Substitutions in an antibody Fv directed at an FHA domain-containing protein

The target was an FHA domain-containing protein from Hyphomicrobiales.

Target sequence: MSNETKITRRGEASGSGEALDDISTQLIRDKSNQVIGKLTVVEGPGAGNSVNVYSGTNQIGRGNDMRIQVNFGDDTISRQQHAVITYDAKNLEVRIYDGGKPGGLWVNGNRITADQAVKFGDLIKLGETTLKLEQA

Starting Fv, numbered sequentially along each chain: VH: QVQLLQSGAELVRPGSSVKISCKASGYDISTARMHWVKQRPGQGLEWIGQILNLVGLIHYNGNFRDKATLTADKSSSTAYMHLSSLTSEDSAVYFCARQASGRSYFDYWGQGTLVTVSA VL: DIQMTQSPASLSVSVGETVTITCRASENIDNFLIWYQQKQGKSPQLLVYAASNLADGVPSRFSGSGSGTQYSLKINSLQSEDFGSYYCQHSYRSPSTFGAGTKLEIK

This is the structural model for those sequences.
Amino acid sequence: MSNETKITRRGEASGSGEALDDISTQLIRDKSNQVIGKLTVVEGPGAGNSVNVYSGTNQIGRGNDMRIQVNFGDDTISRQQHAVITYDAKNLEVRIYDGGKPGGLWVNGNRITADQAVKFGDLIKLGETTLKLEQA
Amino acid sequence: QVQLLQSGAELVRPGSSVKISCKASGYDISTARMHWVKQRPGQGLEWIGQILNLVGLIHYNGNFRDKATLTADKSSSTAYMHLSSLTSEDSAVYFCARQASGRSYFDYWGQGTLVTVSA
Amino acid sequence: DIQMTQSPASLSVSVGETVTITCRASENIDNFLIWYQQKQGKSPQLLVYAASNLADGVPSRFSGSGSGTQYSLKINSLQSEDFGSYYCQHSYRSPSTFGAGTKLEIK
């Protein structure tokens, strides 16, 4: 999966001129913000809570600057880049990447130290928290 | 096939910095983790850190967090390691190594770059 | 950090002998154990991964074994091309660490 250029919002109001540029920027922004699923805590702190998974690249951690913030009281989840989930809309593929953090990463009970494909229904464990990947 | 070609030997003074390059061919450098490893004469191998540009992952051995900076450039197919504030303890051969897809081992290594820090 | 204690540090042996190199991890690494061979002046080359799996092209005289904290590399019927240095590495968690190496010399 290559890195996609993400077009940032330029302002809140369009000028009196070329609405086509704003529409094109909005359409690209909407694709990059598309919710493709959610991660639901099924075991550990915060059980029952869900967080969205978006198209493109989703960094996971306790930090509030993570696209997927998991901060329900499990301090064994790292603040930054504990894992990364990607959705490749071209190939309809979800992958998870290990961040190399002490709390570890498991998919369906198997320890992960690199990356692999995942599918909806899979269980992802970060630290002491188990999340279920669900289709939106 | 896959090949990693590193920049040539460096002779530098204490307190200076150096930037070592690792040019990859035969694959898309941004899609595989690139690791860096230090080998001092008469000593073993020491893991420095890794970079996976595709997803913005960079991770360092704590011993190198204030010493090494890893980057990669997809357009030139080149990974880089910048070493700062050099001392004689930084004199070593430095390797880049690619992590095999879905595995934890390094399947291709660069030829090594000798860095000598001398007053 | 997980320390890898590798032994022996060096070994002088004759062609045809059987050699065993050991690597002990300071904590369980769950078979995330890798062996590399390094010839003089060359970069390391993969021999064994996941404790016991031979890399492609590695002769069957090499074998890896072990679990938990104790791992071994065995070379049966040593050949002249087998001399060099051998390193274990764990890949269980950050930082990955290597054993100190074993220099294998032909007597």

All structures and binding effects described here were computed, not measured.

The first mutant, heavy N53L, was predicted to improve binding and became the parent sequence. Heavy Asn53, in CDR-H2, had made no stable contact, whereas the nonpolar leucine rested against target Thr5. The Fv also shifted, bringing heavy Lys19 into a salt bridge with target Glu4, and heavy Thr69 and Thr71 into hydrogen bonds with target Arg10 and Glu4. The benefit may have come partly from this repositioning.

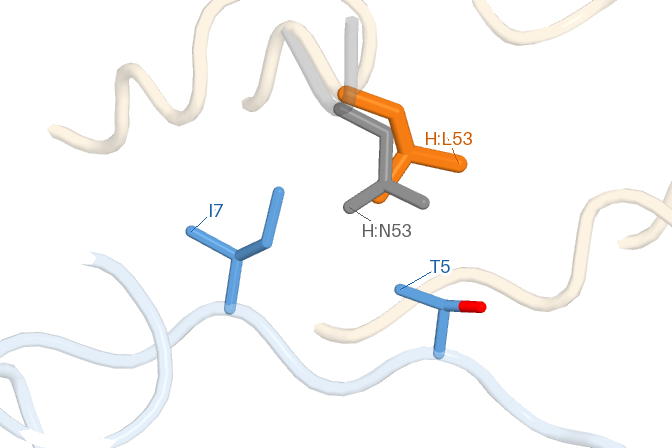
Heavy N53L near target Thr5 and Ile7, with the old side chain in gray (overlaid on the new pose), the new one in orange and target residues in blue. Only one of the repeated predictions is pictured each time, with dashes for its possible hydrogen bonds; the text counts only contacts that most of the models share.

Heavy I51W scored below the parent sequence. In CDR-H2, the isoleucine had only grazed target Ile7, and tryptophan made fuller contact with it. Heavy Tyr60 also reached target Ala19, but heavy Leu53 left target Thr5, suggesting that the large ring was accommodated at a neighbor's expense.

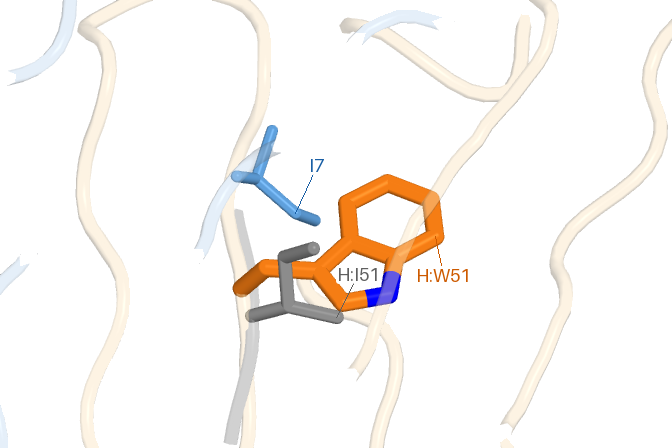
Heavy I51W beside target Ile7.

With heavy L57Y, computed binding went down. This CDR-H2 leucine had lain against target Gln81, Val84 and Gly99. Tyrosine kept only Gly99, adding a hydrogen bond to its backbone, and heavy Gly56 lost its backbone bond to target Gln81. New hydrogen bonds, here and from the light chain, apparently did not compensate for the leucine's fit.

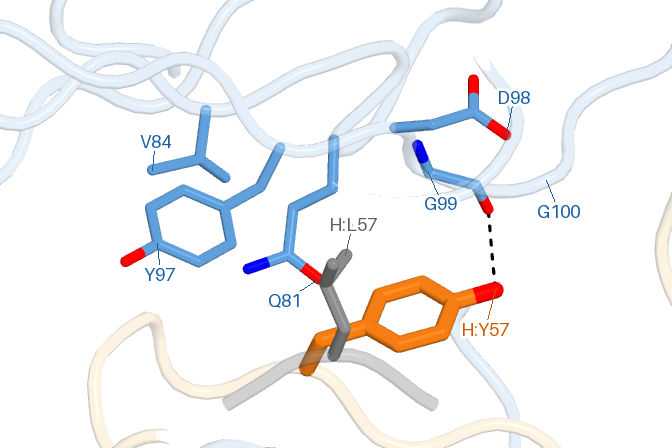
Heavy L57Y with target Gln81, Val84 and Gly99.

Combining heavy G102Y with light F32L was predicted to impair binding severely. In CDR-H3, heavy Gly102 had bonded through its backbone to target Asp115; tyrosine instead engaged target Asp98 and Ala114. In CDR-L1, light Phe32 had covered target Arg111 and Thr113, while leucine found no lasting partner. The Fv moved, and either substitution could have been responsible.

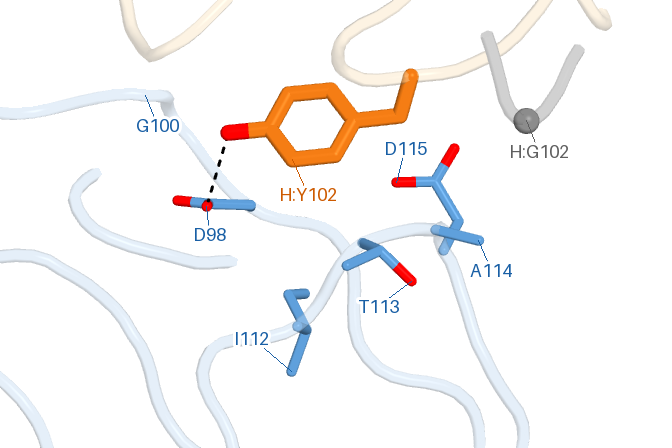
Heavy G102Y near target Asp98, Ala114 and Asp115, with the old Fv overlaid on the new pose.

The heavy L53T mutant ranked lower. The smaller, more polar threonine contacted target Ile7 in place of Thr5, and the Fv shifted. The polar contacts of heavy Lys19, Thr69 and Thr71 disappeared, supporting the idea that leucine had helped by influencing how the whole Fv sat.

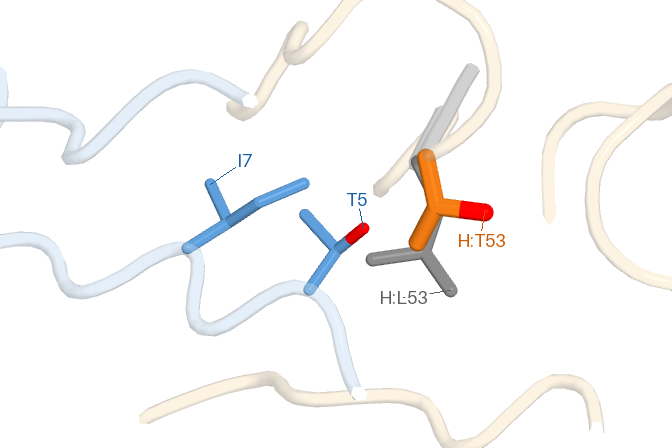
Heavy L53T with target Thr5 and Ile7.

Computed binding fell with heavy L53W/V55T. Tryptophan gave up the contact with target Thr5 and merely brushed Ile7. Heavy Val55, also in CDR-H2, had sat against target Val84 and Tyr97; the similarly shaped threonine kept Val84 and hydrogen-bonded to target Gln81, but lost Tyr97. The pose changed, and reduced nonpolar contact at either position could explain the decline.

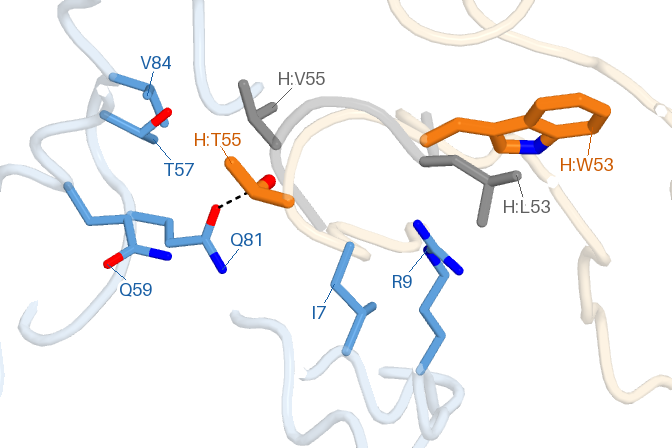
Heavy L53W/V55T near target Ile7, Gln81 and Val84, with the old Fv overlaid on the new pose.

Heavy L53G/L57F scored far below the parent sequence. Glycine left no side chain to meet target Thr5, although phenylalanine retained the partners of heavy Leu57 and added target Asp98. As the Fv moved, hydrogen bonds from heavy Arg33 to target Ala114 and from heavy Gly56 to target Gln81 were lost. A more flexible loop, a bulkier ring or both may have disturbed them.

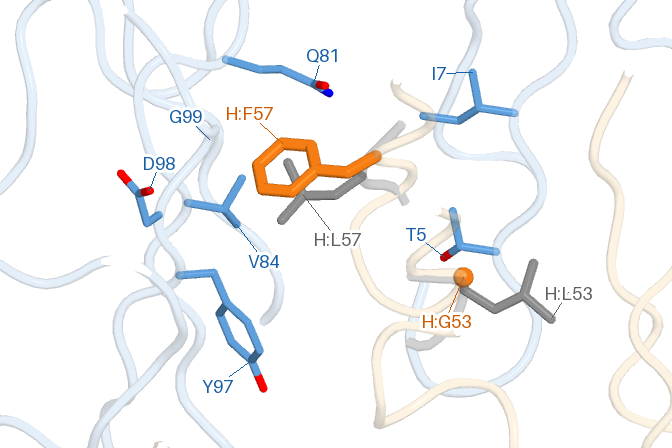
Heavy L53G/L57F with target Thr5, Gln81, Val84 and Asp98.

Light S91N left computed binding essentially unchanged and was not retained. Serine and asparagine alike only skimmed target Thr113 from CDR-L3, consistent with a peripheral position where either small polar residue would serve.

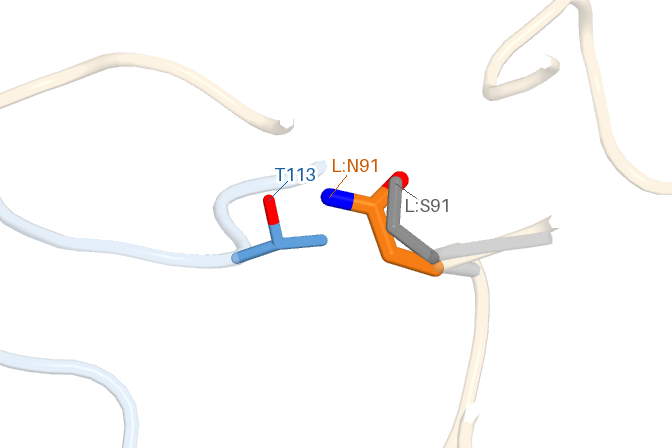
Light S91N beside target Thr113.

Light Y92F/R93A, in the same loop, was predicted to impair binding. Phenylalanine preserved the backbone hydrogen bond to target Arg111 but not the tyrosine's packing against that residue. Alanine lost the contact that light Arg93 had made with target Pro102. Both substitutions trimmed side chains that met the target, and their costs could not be separated.

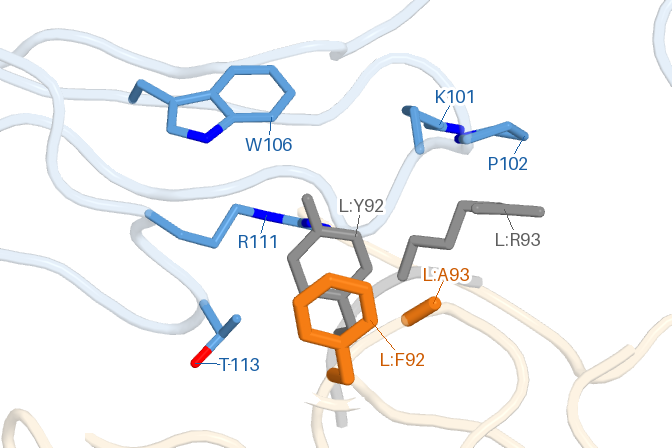
Light Y92F/R93A with target Pro102 and Arg111.

Heavy I58L/R103K ranked higher and became the parent sequence. In CDR-H2, leucine kept the isoleucine's contact with target Ile7 but released Thr8; in CDR-H3, lysine, like arginine, hardly reached target Ala114. Nearby, heavy Leu53 met target Ile23, and the backbone of heavy Val55 bonded to target Gln59. The substituted residues' own contacts did not explain the gain, which may have reflected an adjustment of CDR-H2.

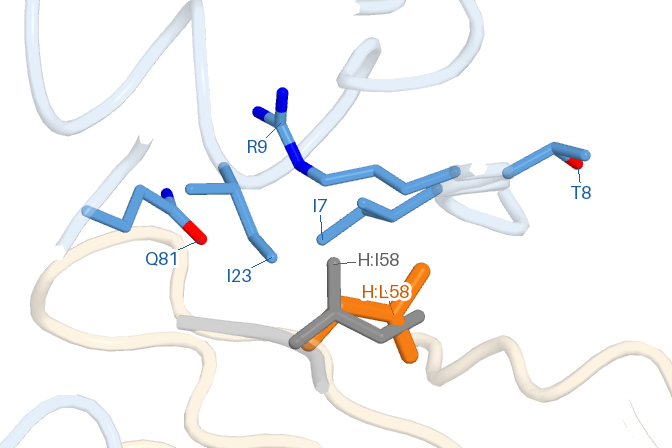
Heavy I58L with target Ile7, Thr8 and Ile23.

With heavy S101A/K103R, computed binding went down. Heavy Ser101 had hydrogen-bonded to target Asp115, which alanine, lacking a hydroxyl, did not do. The adjacent backbone bond from heavy Gly102 to the same aspartate also vanished. Since the restored arginine remained marginal to the interface, the lost bonds were the likelier cause, though neither substitution was tested alone.

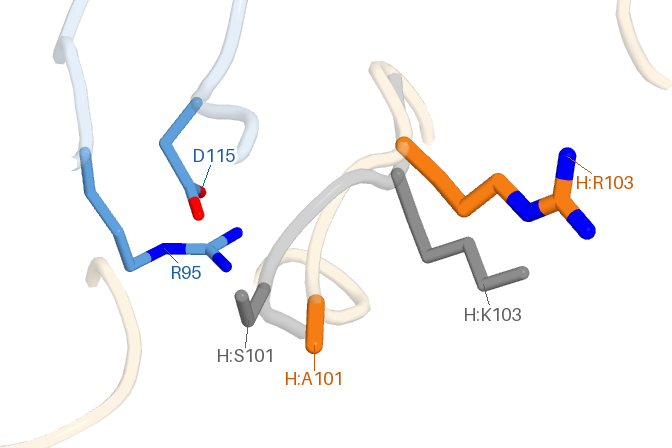
Heavy S101A/K103R with target Arg95 and Asp115.

The mutant pairing heavy G56T with light F32D ranked far lower. Threonine kept the glycine's backbone bond to target Gln81 and added contact with target Ile7. Aspartate lost the phenylalanine's packing against target Arg111 and Thr113 and formed no salt bridge with the arginine. The Fv shifted, and heavy Ser101 lost its bond to target Asp115. This patch may favor an aromatic face over a complementary charge, although replacing glycine could also have strained CDR-H2.

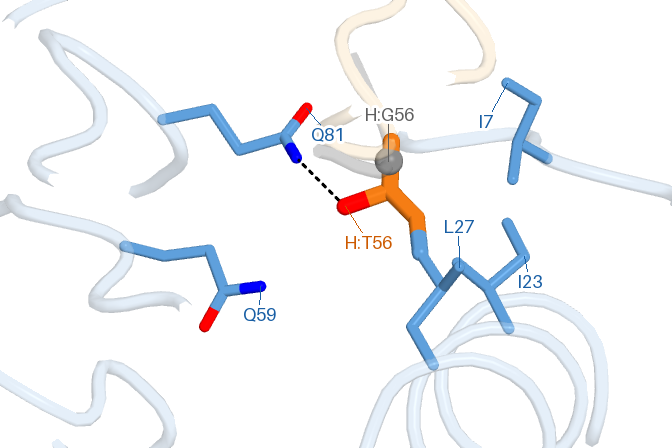
Heavy G56T with target Ile7, Gln59 and Gln81.

Heavy S30K/S104N scored about level with the parent sequence, which was kept. In CDR-H3, asparagine turned the serine's glancing contact with target Thr113 into a hydrogen bond. In CDR-H1, lysine replaced an unengaged serine and put a positive charge near target Arg29. The bond and the repulsion may have offset each other, or both may have mattered little.

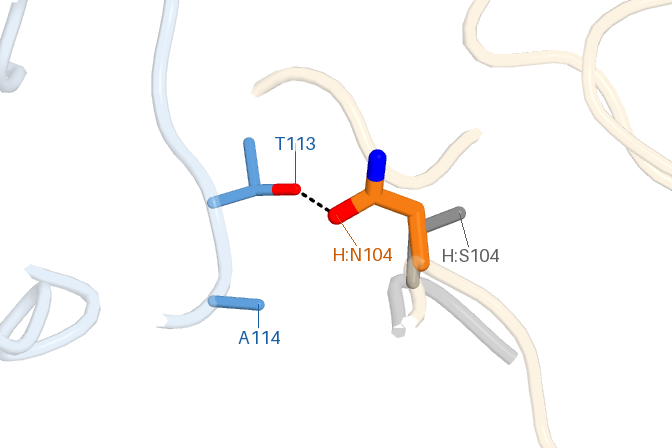
Heavy S104N with target Thr113 and Ala114.

Computed binding dropped sharply with heavy I51T/L57D. Heavy Ile51 packed against target Ile7 in this parent sequence, and threonine lost that contact. Aspartate made only faint contact where heavy Leu57 had fitted against target Gln81, Val84 and Gly99, and the Fv moved. Stripping nonpolar surface from CDR-H2 probably contributed, as may the cost of drawing a carboxylate out of water.

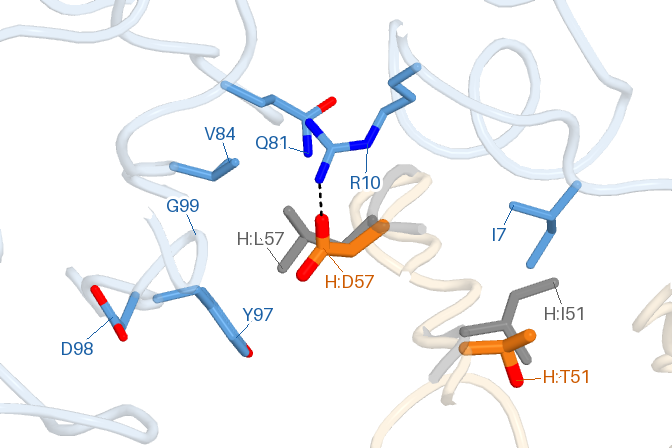
Heavy I51T/L57D with target Ile7, Gln81, Val84 and Gly99.

Light R93Y/S94A was predicted to improve binding and was carried forward. Light Arg93 had by now only grazed target Pro102 and Arg111, whereas tyrosine lay against target Lys101 and Pro102. Light Ala94 formed a backbone-to-backbone hydrogen bond with target Gly100, which serine had scarcely touched, and heavy His59 bonded to the backbone of target Gly99. An aromatic ring suits proline and the aliphatic part of lysine, and removing a positive charge from these basic surroundings may have helped, but the gain belonged to the pair.

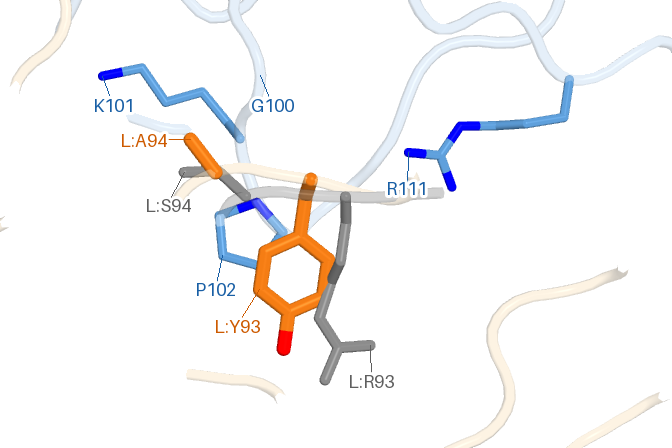
Light R93Y/S94A with target Gly100, Lys101, Pro102 and Arg111.

Heavy R33Y/V55L scored far below the new parent sequence. From CDR-H1, heavy Arg33 had hydrogen-bonded to the backbones of target Asp98 and Ala114; tyrosine reached only Asp98. Leucine kept the valine's contacts with target Val84 and Tyr97, but the Fv shifted and heavy Gly56 lost its bond to target Gln81. A hydroxyl probably could not replace arginine's branched set of donors, though the larger leucine may also have displaced its loop.

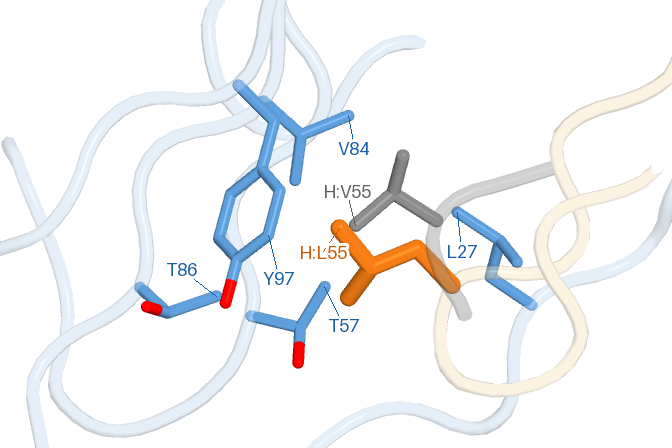
Heavy V55L with target Val84 and Tyr97.

The best design combined heavy N53L/I58L/R103K with light R93Y/S94A. It ranked far higher than the starting Fv, and its interface was predicted with confidence.

Final sequence: VH: QVQLLQSGAELVRPGSSVKISCKASGYDISTARMHWVKQRPGQGLEWIGQILLLVGLLHYNGNFRDKATLTADKSSSTAYMHLSSLTSEDSAVYFCARQASGKSYFDYWGQGTLVTVSA VL: DIQMTQSPASLSVSVGETVTITCRASENIDNFLIWYQQKQGKSPQLLVYAASNLADGVPSRFSGSGSGTQYSLKINSLQSEDFGSYYCQHSYYAPSTFGAGTKLEIK

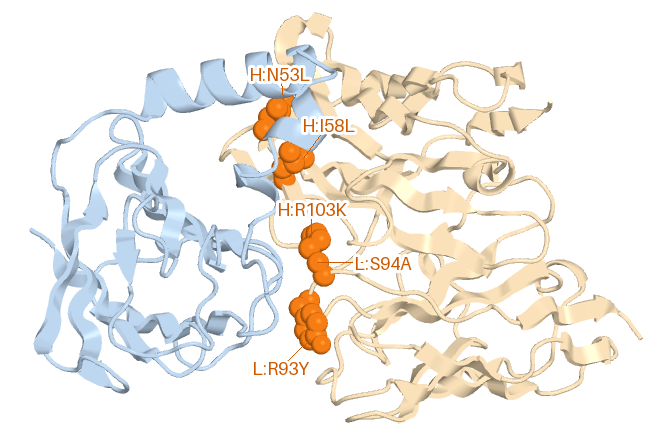
The final complex, with the target in pale blue, the Fv in pale orange and side chains that differ from the start as orange spheres.

Overall, the predictions favored medium-sized aliphatic side chains in CDR-H2: heavy Leu52, Val55 and Leu57 over the target surface formed by Gln81, Val84 and Tyr97, and heavy Leu58 against target Ile7. Leucine was also preferred at heavy position 53, although it was not among the final direct contacts. In the light chain, they favored aromatic rings, with Phe32 and Tyr92 against target Arg111 and light Tyr93 against target Lys101 and Pro102, beside a small light Ala94 whose backbone met target Gly100.

The favored polar contacts ran from heavy Arg33 to the backbones of target Asp98 and Ala114, from heavy Gly56 and His59 to target Gln81 and Gly99, and from heavy Ser101 and Gly102 to target Asp115. Heavy framework residues Arg65 and Asp66, which were never varied, formed salt bridges with target Glu12 and Arg9.

The predictions argued most directly against tryptophan at heavy 51, threonine at heavy 53 and tyrosine at heavy 57. Paired substitutions suggested, less certainly, avoiding a negative charge at heavy 57 and the replacement of heavy Arg33, heavy Ser101 or light Phe32. An added hydrogen bond was generally a poor exchange when the established nonpolar fit was lost with it.